Designing a minibinder against a SpoU methyltransferase

The target is a tRNA/rRNA methyltransferase (SpoU) from Acidobacteriota.

Target sequence: MSDPSRLPVAVLLDNVRSMYNVGAFFRAADGVNLQKLCLCGITAHPPKKAISKTALGAEETVPWEHGWDAVEMAKHLRAEGFQLAAIETNPEATDLFDWQPRFPVCVVFGHEVGGLLPELLALADVHMRIPMRGEKTSLNVATAGGVVLYELLRKYQALQP

Starting binder sequence: SLIEYYRKVFAVVLSDDKNGLGPLDEEDALLIEEHLKFQIKKYAGDPEVKRVFEELLRAVEELRRRRFG

Predicted structure:
Amino acid sequence: MSDPSRLPVAVLLDNVRSMYNVGAFFRAADGVNLQKLCLCGITAHPPKKAISKTALGAEETVPWEHGWDAVEMAKHLRAEGFQLAAIETNPEATDLFDWQPRFPVCVVFGHEVGGLLPELLALADVHMRIPMRGEKTSLNVATAGGVVLYELLRKYQALQP
Amino acid sequence: SLIEYYRKVFAVVLSDDKNGLGPLDEEDALLIEEHLKFQIKKYAGDPEVKRVFEELLRAVEELRRRRFG
């Protein structure tokens, strides 16, 4: 079920604890014209004032759905043709900037502290890292979302005639 | 492991808003309890994992009772 007018990218958030991070994801998703935002596990979903505080109305324009089981949601997306990409900090993961995605892509993000459910990591077709050149080893999950989504927008635009 | 992952996730859920992730209201706690009930059902055939989710459910119910009850 894809909308050809949208970027052929979906995002799956599993167990994202902060409603402010969820709202920031909505804002970035609106910015790239995302296909769909999947809110899984303990991730809060609209309507929610704390989400609206950072989403600023994007929760009204970005298609989204909720599901308790992120693994089943990810399997469904793969069956629809999405390449599954897990975002993690493992230094052996593929550098985001060197990755050549196969669209459509679903990008999977996890808990702010706990990261990704091991079963989601195992299910993913590729494991991606955002290069970290300073003292910190990771970004806020919503900040990482913005970086990944706009890199995917850039990569997708480069494929267009 | 699965158990280690969920213990880490719920350590954050059960903390105060000291972690900078914002407070949970009662509706949030109830939604998390429903997720834990889903997990208990999903892992009914794995007693060790099921028991961890049951412990976590009791902890969230106690948190909700203390804060909102």

All structures and effects of sequence changes described here come from computational prediction, not from measurement.

What does Y5W+V12F+E34R do to the starting binder? It is predicted to be strongly deleterious. In the binder's first helix, Y5 hydrogen-bonds to target N15 and rests against L116, L117 and P118. W5 loses that bond and the contacts with L116 and P118, while F12 loses target H111. In the second helix, R34 still meets target W68. The larger rings may fit poorly, and the starting design remains the parent for the next trial.

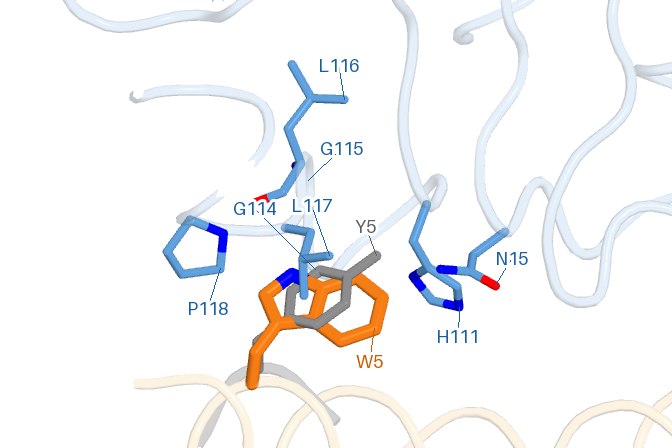
Y5W beside target N15, H111 and L117, with the old side chain in gray, the new one in orange and target residues in blue. In every panel, a dashed line is a polar contact in that particular model; the text counts only contacts that most of the models share.

How does L2R+Y6K+F38K fare? This trial is expected to reduce affinity sharply. In the parent, L2 grazes target L117, Y6 leans on it, and F38 lies against target W68 and D69. The variant cannot be placed reliably, so its contacts are unknown, but charged side chains are plausibly poor substitutes against leucine and tryptophan.

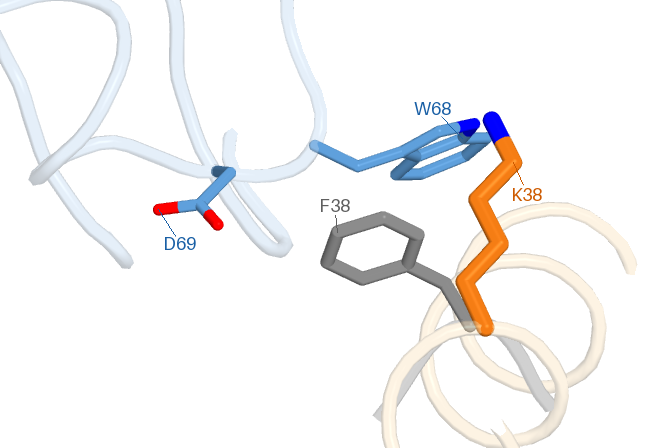
F38K near target W68 and D69, with the variant laid onto the parent's pose.

What follows from E34S+K42Q, both in the second helix? The pair is predicted to be deleterious. S34 still touches target W68, but uncharged Q42 cannot keep the salt bridge from K42 to target D69. That lost charge pair is a likely cause, though neither change is tested alone.

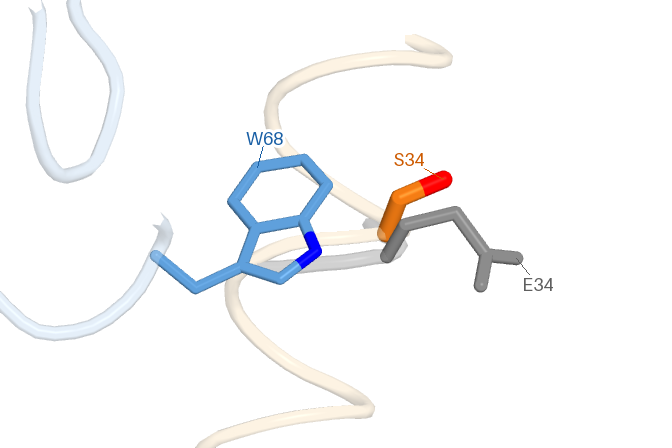
E34S next to target W68.

What is the effect of Y5Q+D28E+L31K? A large drop in affinity is expected. The changes remove the Y5 ring, lengthen the acid that meets target M19 and K48, and put a charge where L31 touches target W68. With no dependable model of the bound variant, the cause stays uncertain.

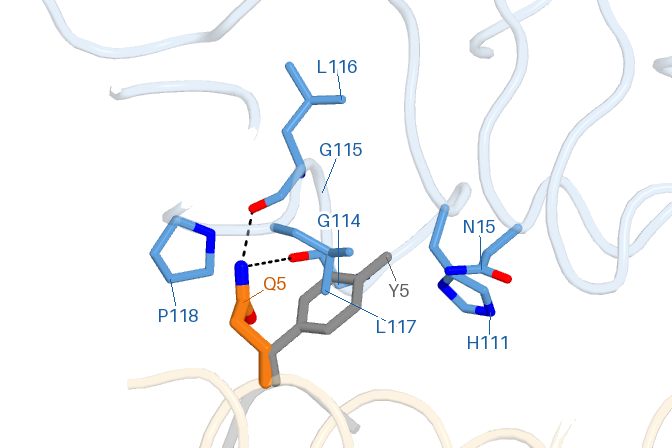
Y5Q near target N15, L116, L117 and P118.

How does the first helix respond to Y5R+V9Y+V12P? The combination is predicted to be highly deleterious. R5 trades the bond to target N15 for backbone bonds to G114 and L116, and Y9 reaches well beyond the H111 contact of V9, bonding to the same target loop. Elsewhere, binder G22 loses its backbone bond to target R17, and binder D28 its salt bridge to target K48. Proline may also strain the helix, so new hydrogen bonds need not mean a better design.

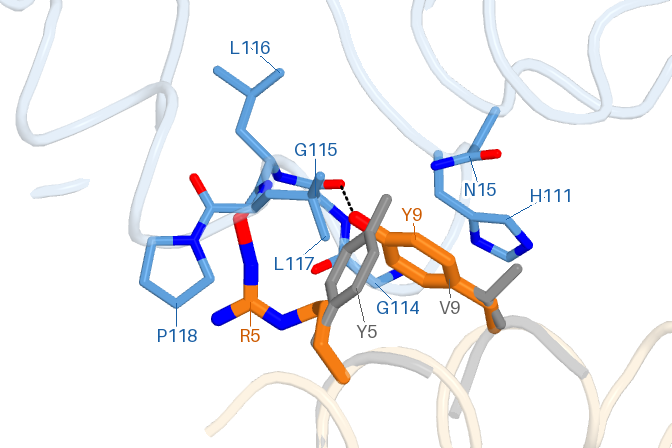
Y5R and V9Y beside target N15, H111 and G114 through P118.

What happens with L24D+D28N+E34Y? These changes are expected to reduce affinity. In the binder's loop, D24 turns the contact with target R17 into a salt bridge, but N28 gives up the one to target K48, and Y34 simply stays on target W68. Binder Y6 and L21 also lose contacts, so the new charge pair may not repay the losses.

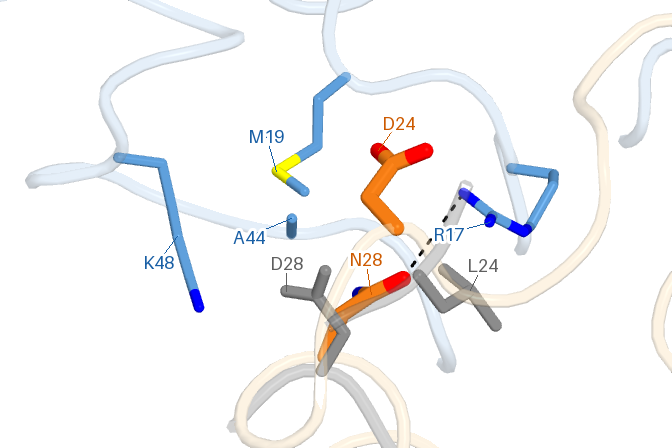
D28N and L24D among target R17, M19, A44 and K48.

Where does Y5W+L21T lead? It is predicted to be deleterious. W5 bonds to the backbone of target G114 and G115 instead of to N15, while T21 loses the hold of L21 on target R17 and E112. As in the earlier tryptophan variant, binder K8 leaves target V113 and G114, suggesting that the bigger ring displaces its neighbor.

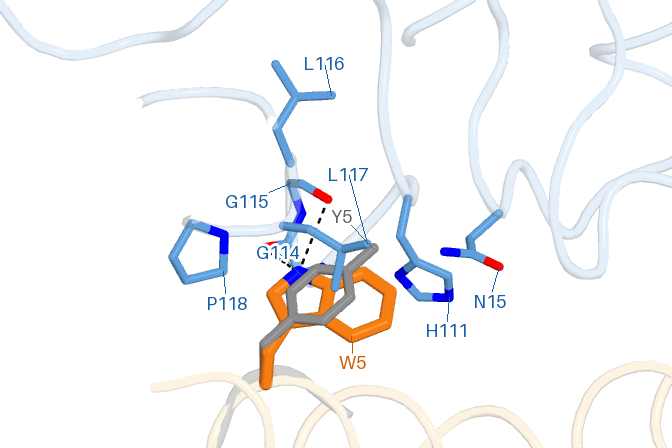
Y5W with target N15, H111, G114 and G115.

What comes of L24Y+L31F? This pair is expected to enhance affinity, and it becomes the parent. Where L24 touches only target R17, Y24 also reaches M19, Y20 and A50 and hydrogen-bonds to the M19 backbone. F31 keeps the leucine's contact with target W68 and adds I42, H45 and H66. Binder D28 gains a salt bridge to target R17 as binder L21 loosens. Both rings seem to fill space that leucine leaves open, though their contributions cannot be separated.

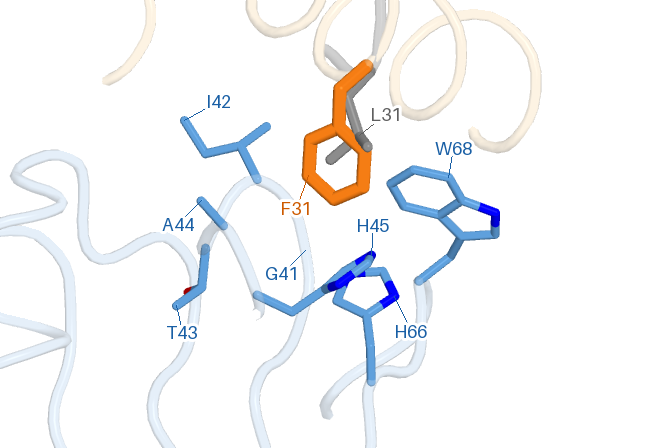
L31F among target I42, H45, H66 and W68.

How does F31M+H35V+F38V compare with this parent? It is predicted to be deleterious. M31 exchanges target I42 for A44, V35 keeps the histidine's partners, and V38 holds target W68 but loses D69. Binder Y24 also slips from target Y20 and A50. Flat rings may cover the surface around target W68 better than these replacements do.

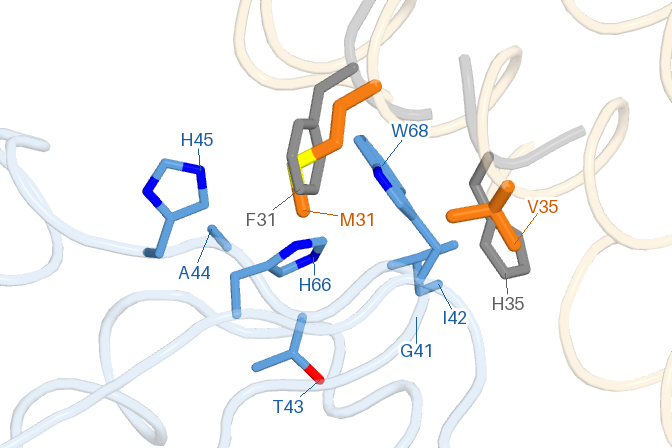
F31M and H35V near target G41, I42, H45 and W68.

What does F10S+V13M+L21Y bring? Lower affinity is expected. S10 and M13 lose the parent's faint contacts around target I42. Y21 gains a backbone bond to target R17 and a contact with E112, while binder Y24 leaves target A50. These mixed shifts do not clearly explain the result.

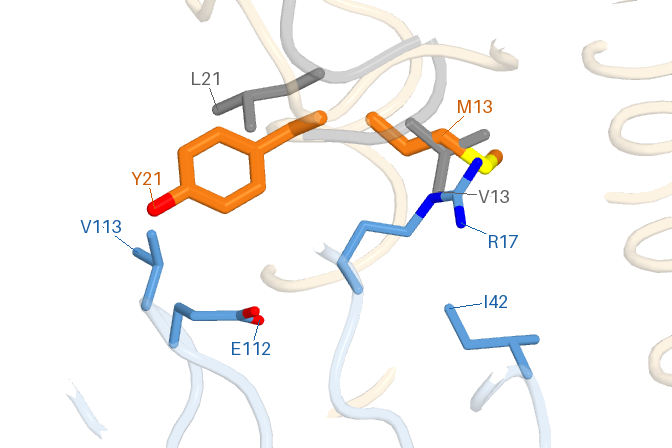
L21Y and V13M beside target R17, I42, E112 and V113.

What about K8L+L21I+F38R? The set is predicted to be neutral and is not kept. L8 touches target G114 as the lysine does, I21 remains at the fringe of target R17, and R38 retains target W68. Arginine's flat charged group can lie against tryptophan, which may let it stand in for phenylalanine.

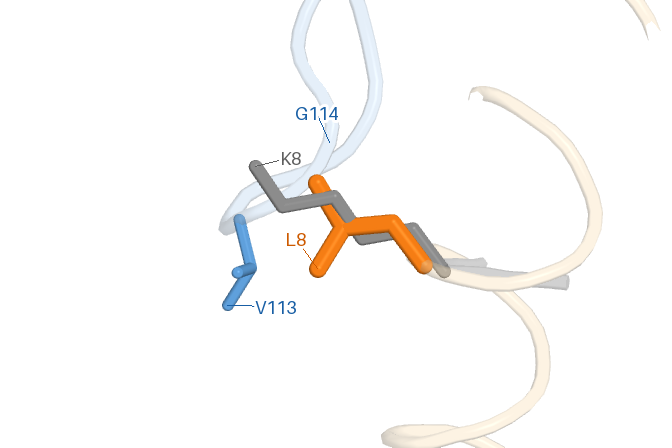
K8L next to target V113 and G114.

How does the binder take A11S+N19D? The predicted effect is neutral, and the parent stays. Neither position 11 in the first helix nor position 19 in the loop has a lasting target contact before or after, which fits the outcome.

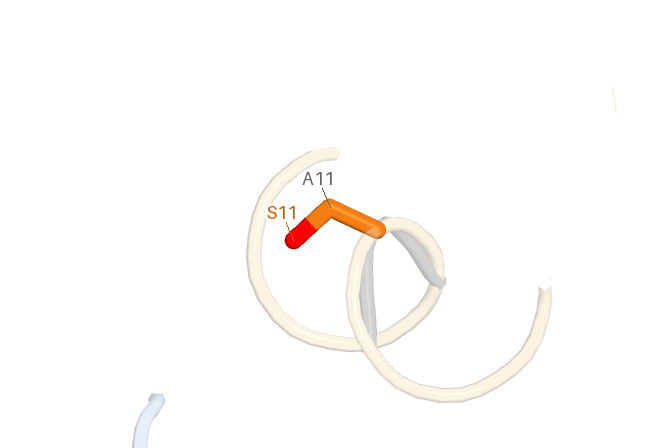
A11S, with no target residue close enough to be drawn.

What results from V12L+D25M+F38Q? Affinity is expected to fall steeply. L12 loses target H111, M25 loses a marginal contact with target K48, and Q38 keeps target W68 but not D69. Binder Y24 also loses its bond to target M19 and its contacts with Y20 and A50, so part of the cost may be indirect.

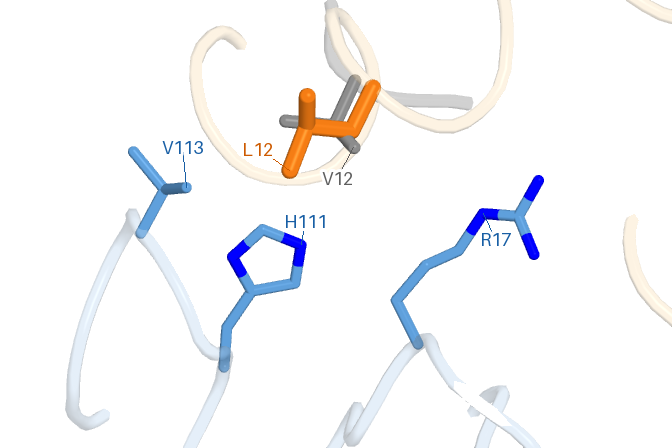
V12L near target R17, H111 and V113.

What does F31L+I32T do? It is predicted to be strongly deleterious. Back as leucine, position 31 touches target A44 and W68 but gives up I42, H45 and H66, while T32 only brushes target I42. Binder Y24 comes away from target M19 and Y20. This supports a ring at position 31, although the polar threonine may share the blame.

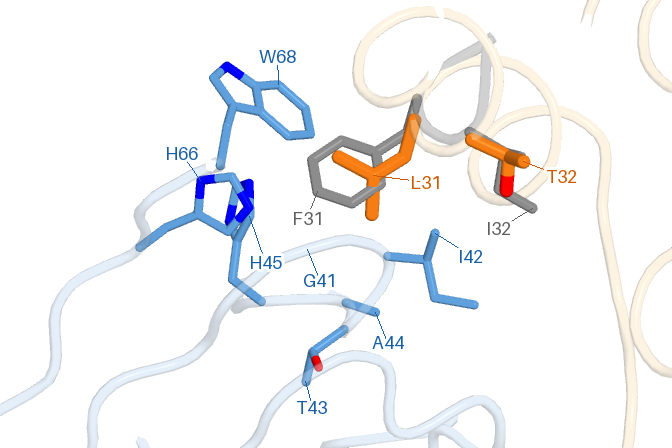
F31L and I32T among target I42, A44, H45, H66 and W68.

How does V12A+D16N+N19D turn out? It is predicted to be beneficial and becomes the parent. The smaller A12 only skims target H111 and V113, and loop residues N16 and D19 make no persistent target contact. However, binder F10, V13 and L21 now settle against target I42, R17 and E112, respectively. Alanine may let the first helix sit closer, but the loop changes could also contribute.

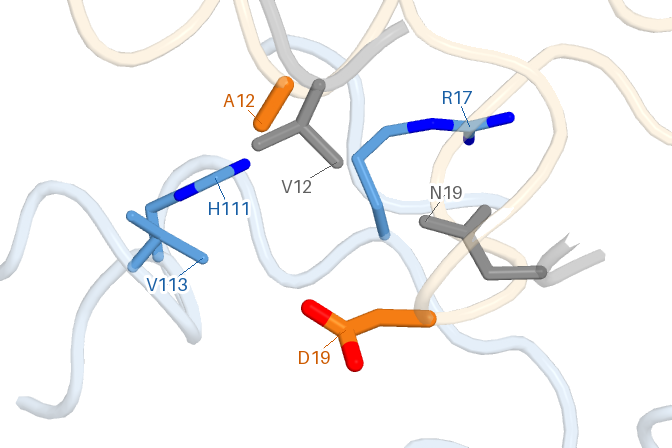
V12A and N19D with target R17, H111 and V113.

What is the outcome of I32K+K42R? The pair is expected to reduce affinity. In the parent, I32 lies against target R17 and I42, whereas K32 scarcely reaches I42 and may be repelled by the arginine. R42 keeps the salt bridge to target D69 and adds one to E119, apparently too little to compensate.

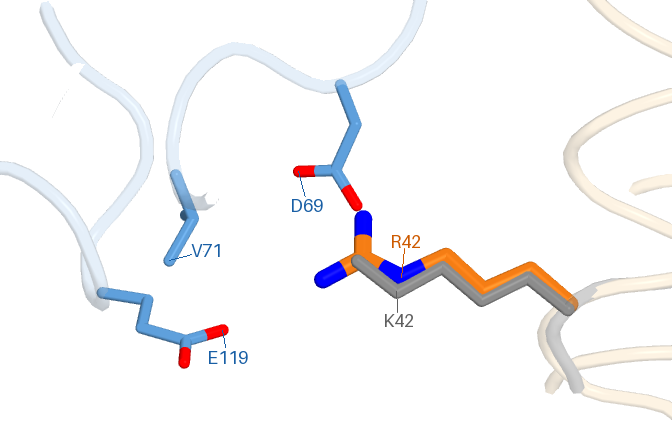
K42R near target D69, V71 and E119.

How does Y5K+Y6F+P23G perform? It is predicted to be severely deleterious. K5 bonds to the backbone of target G114 but loses N15, L116 and L117. F6 stays on target L117, and G23 loses a slight contact with target R17. The missing tyrosine at position 5 is a plausible cause, perhaps along with a floppier loop.

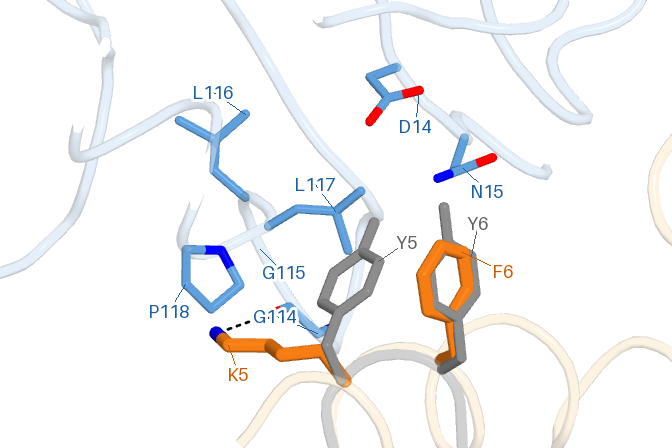
Y5K and Y6F beside target N15, G114, L117 and P118.

The best design carries L24Y+L31F and V12A+D16N+N19D. It has a confidently modelled interface and is predicted to bind far better than the starting binder.

Final binder sequence: SLIEYYRKVFAAVLSNDKDGLGPYDEEDALFIEEHLKFQIKKYAGDPEVKRVFEELLRAVEELRRRRFG

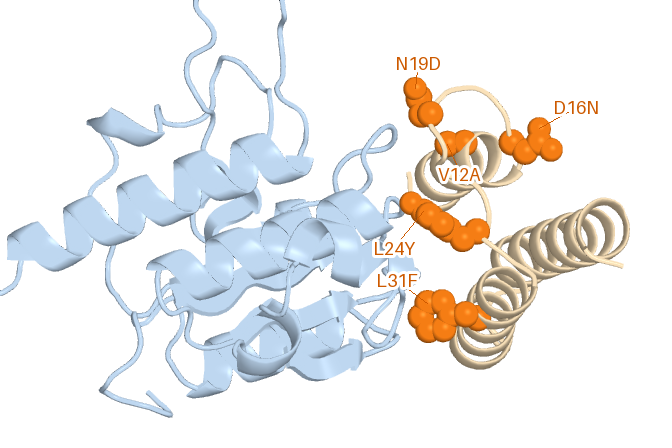
The final complex, with the target in pale blue, the binder in pale orange and side chains that differ from the start as orange spheres.

The predictions favor a binder with aromatic anchors in both helices and the loop between them. Y5 supplies a ring for target L116 through P118 and a hydrogen bond to N15. Y24 covers target M19, Y20 and A50 and bonds to the backbone there. F31 sits among target I42, H45, H66 and W68, with binder H35 and F38 extending the cover over W68. Around these, the favored design has acids at 27 and 28 for target K48 and R17, a base at 42 for target D69, a hydrophobic side chain at 32 and a small one at 12.

The predictions disfavor sets of changes that replace Y5, put a bulky residue or proline at 12, remove the ring at 31, make 32 polar or charged, or neutralize 28 or 42. They tolerate the substitutions tried at 8, 11, 16 and 19. Because every trial combines changes, each of these preferences is an inference from the overall pattern.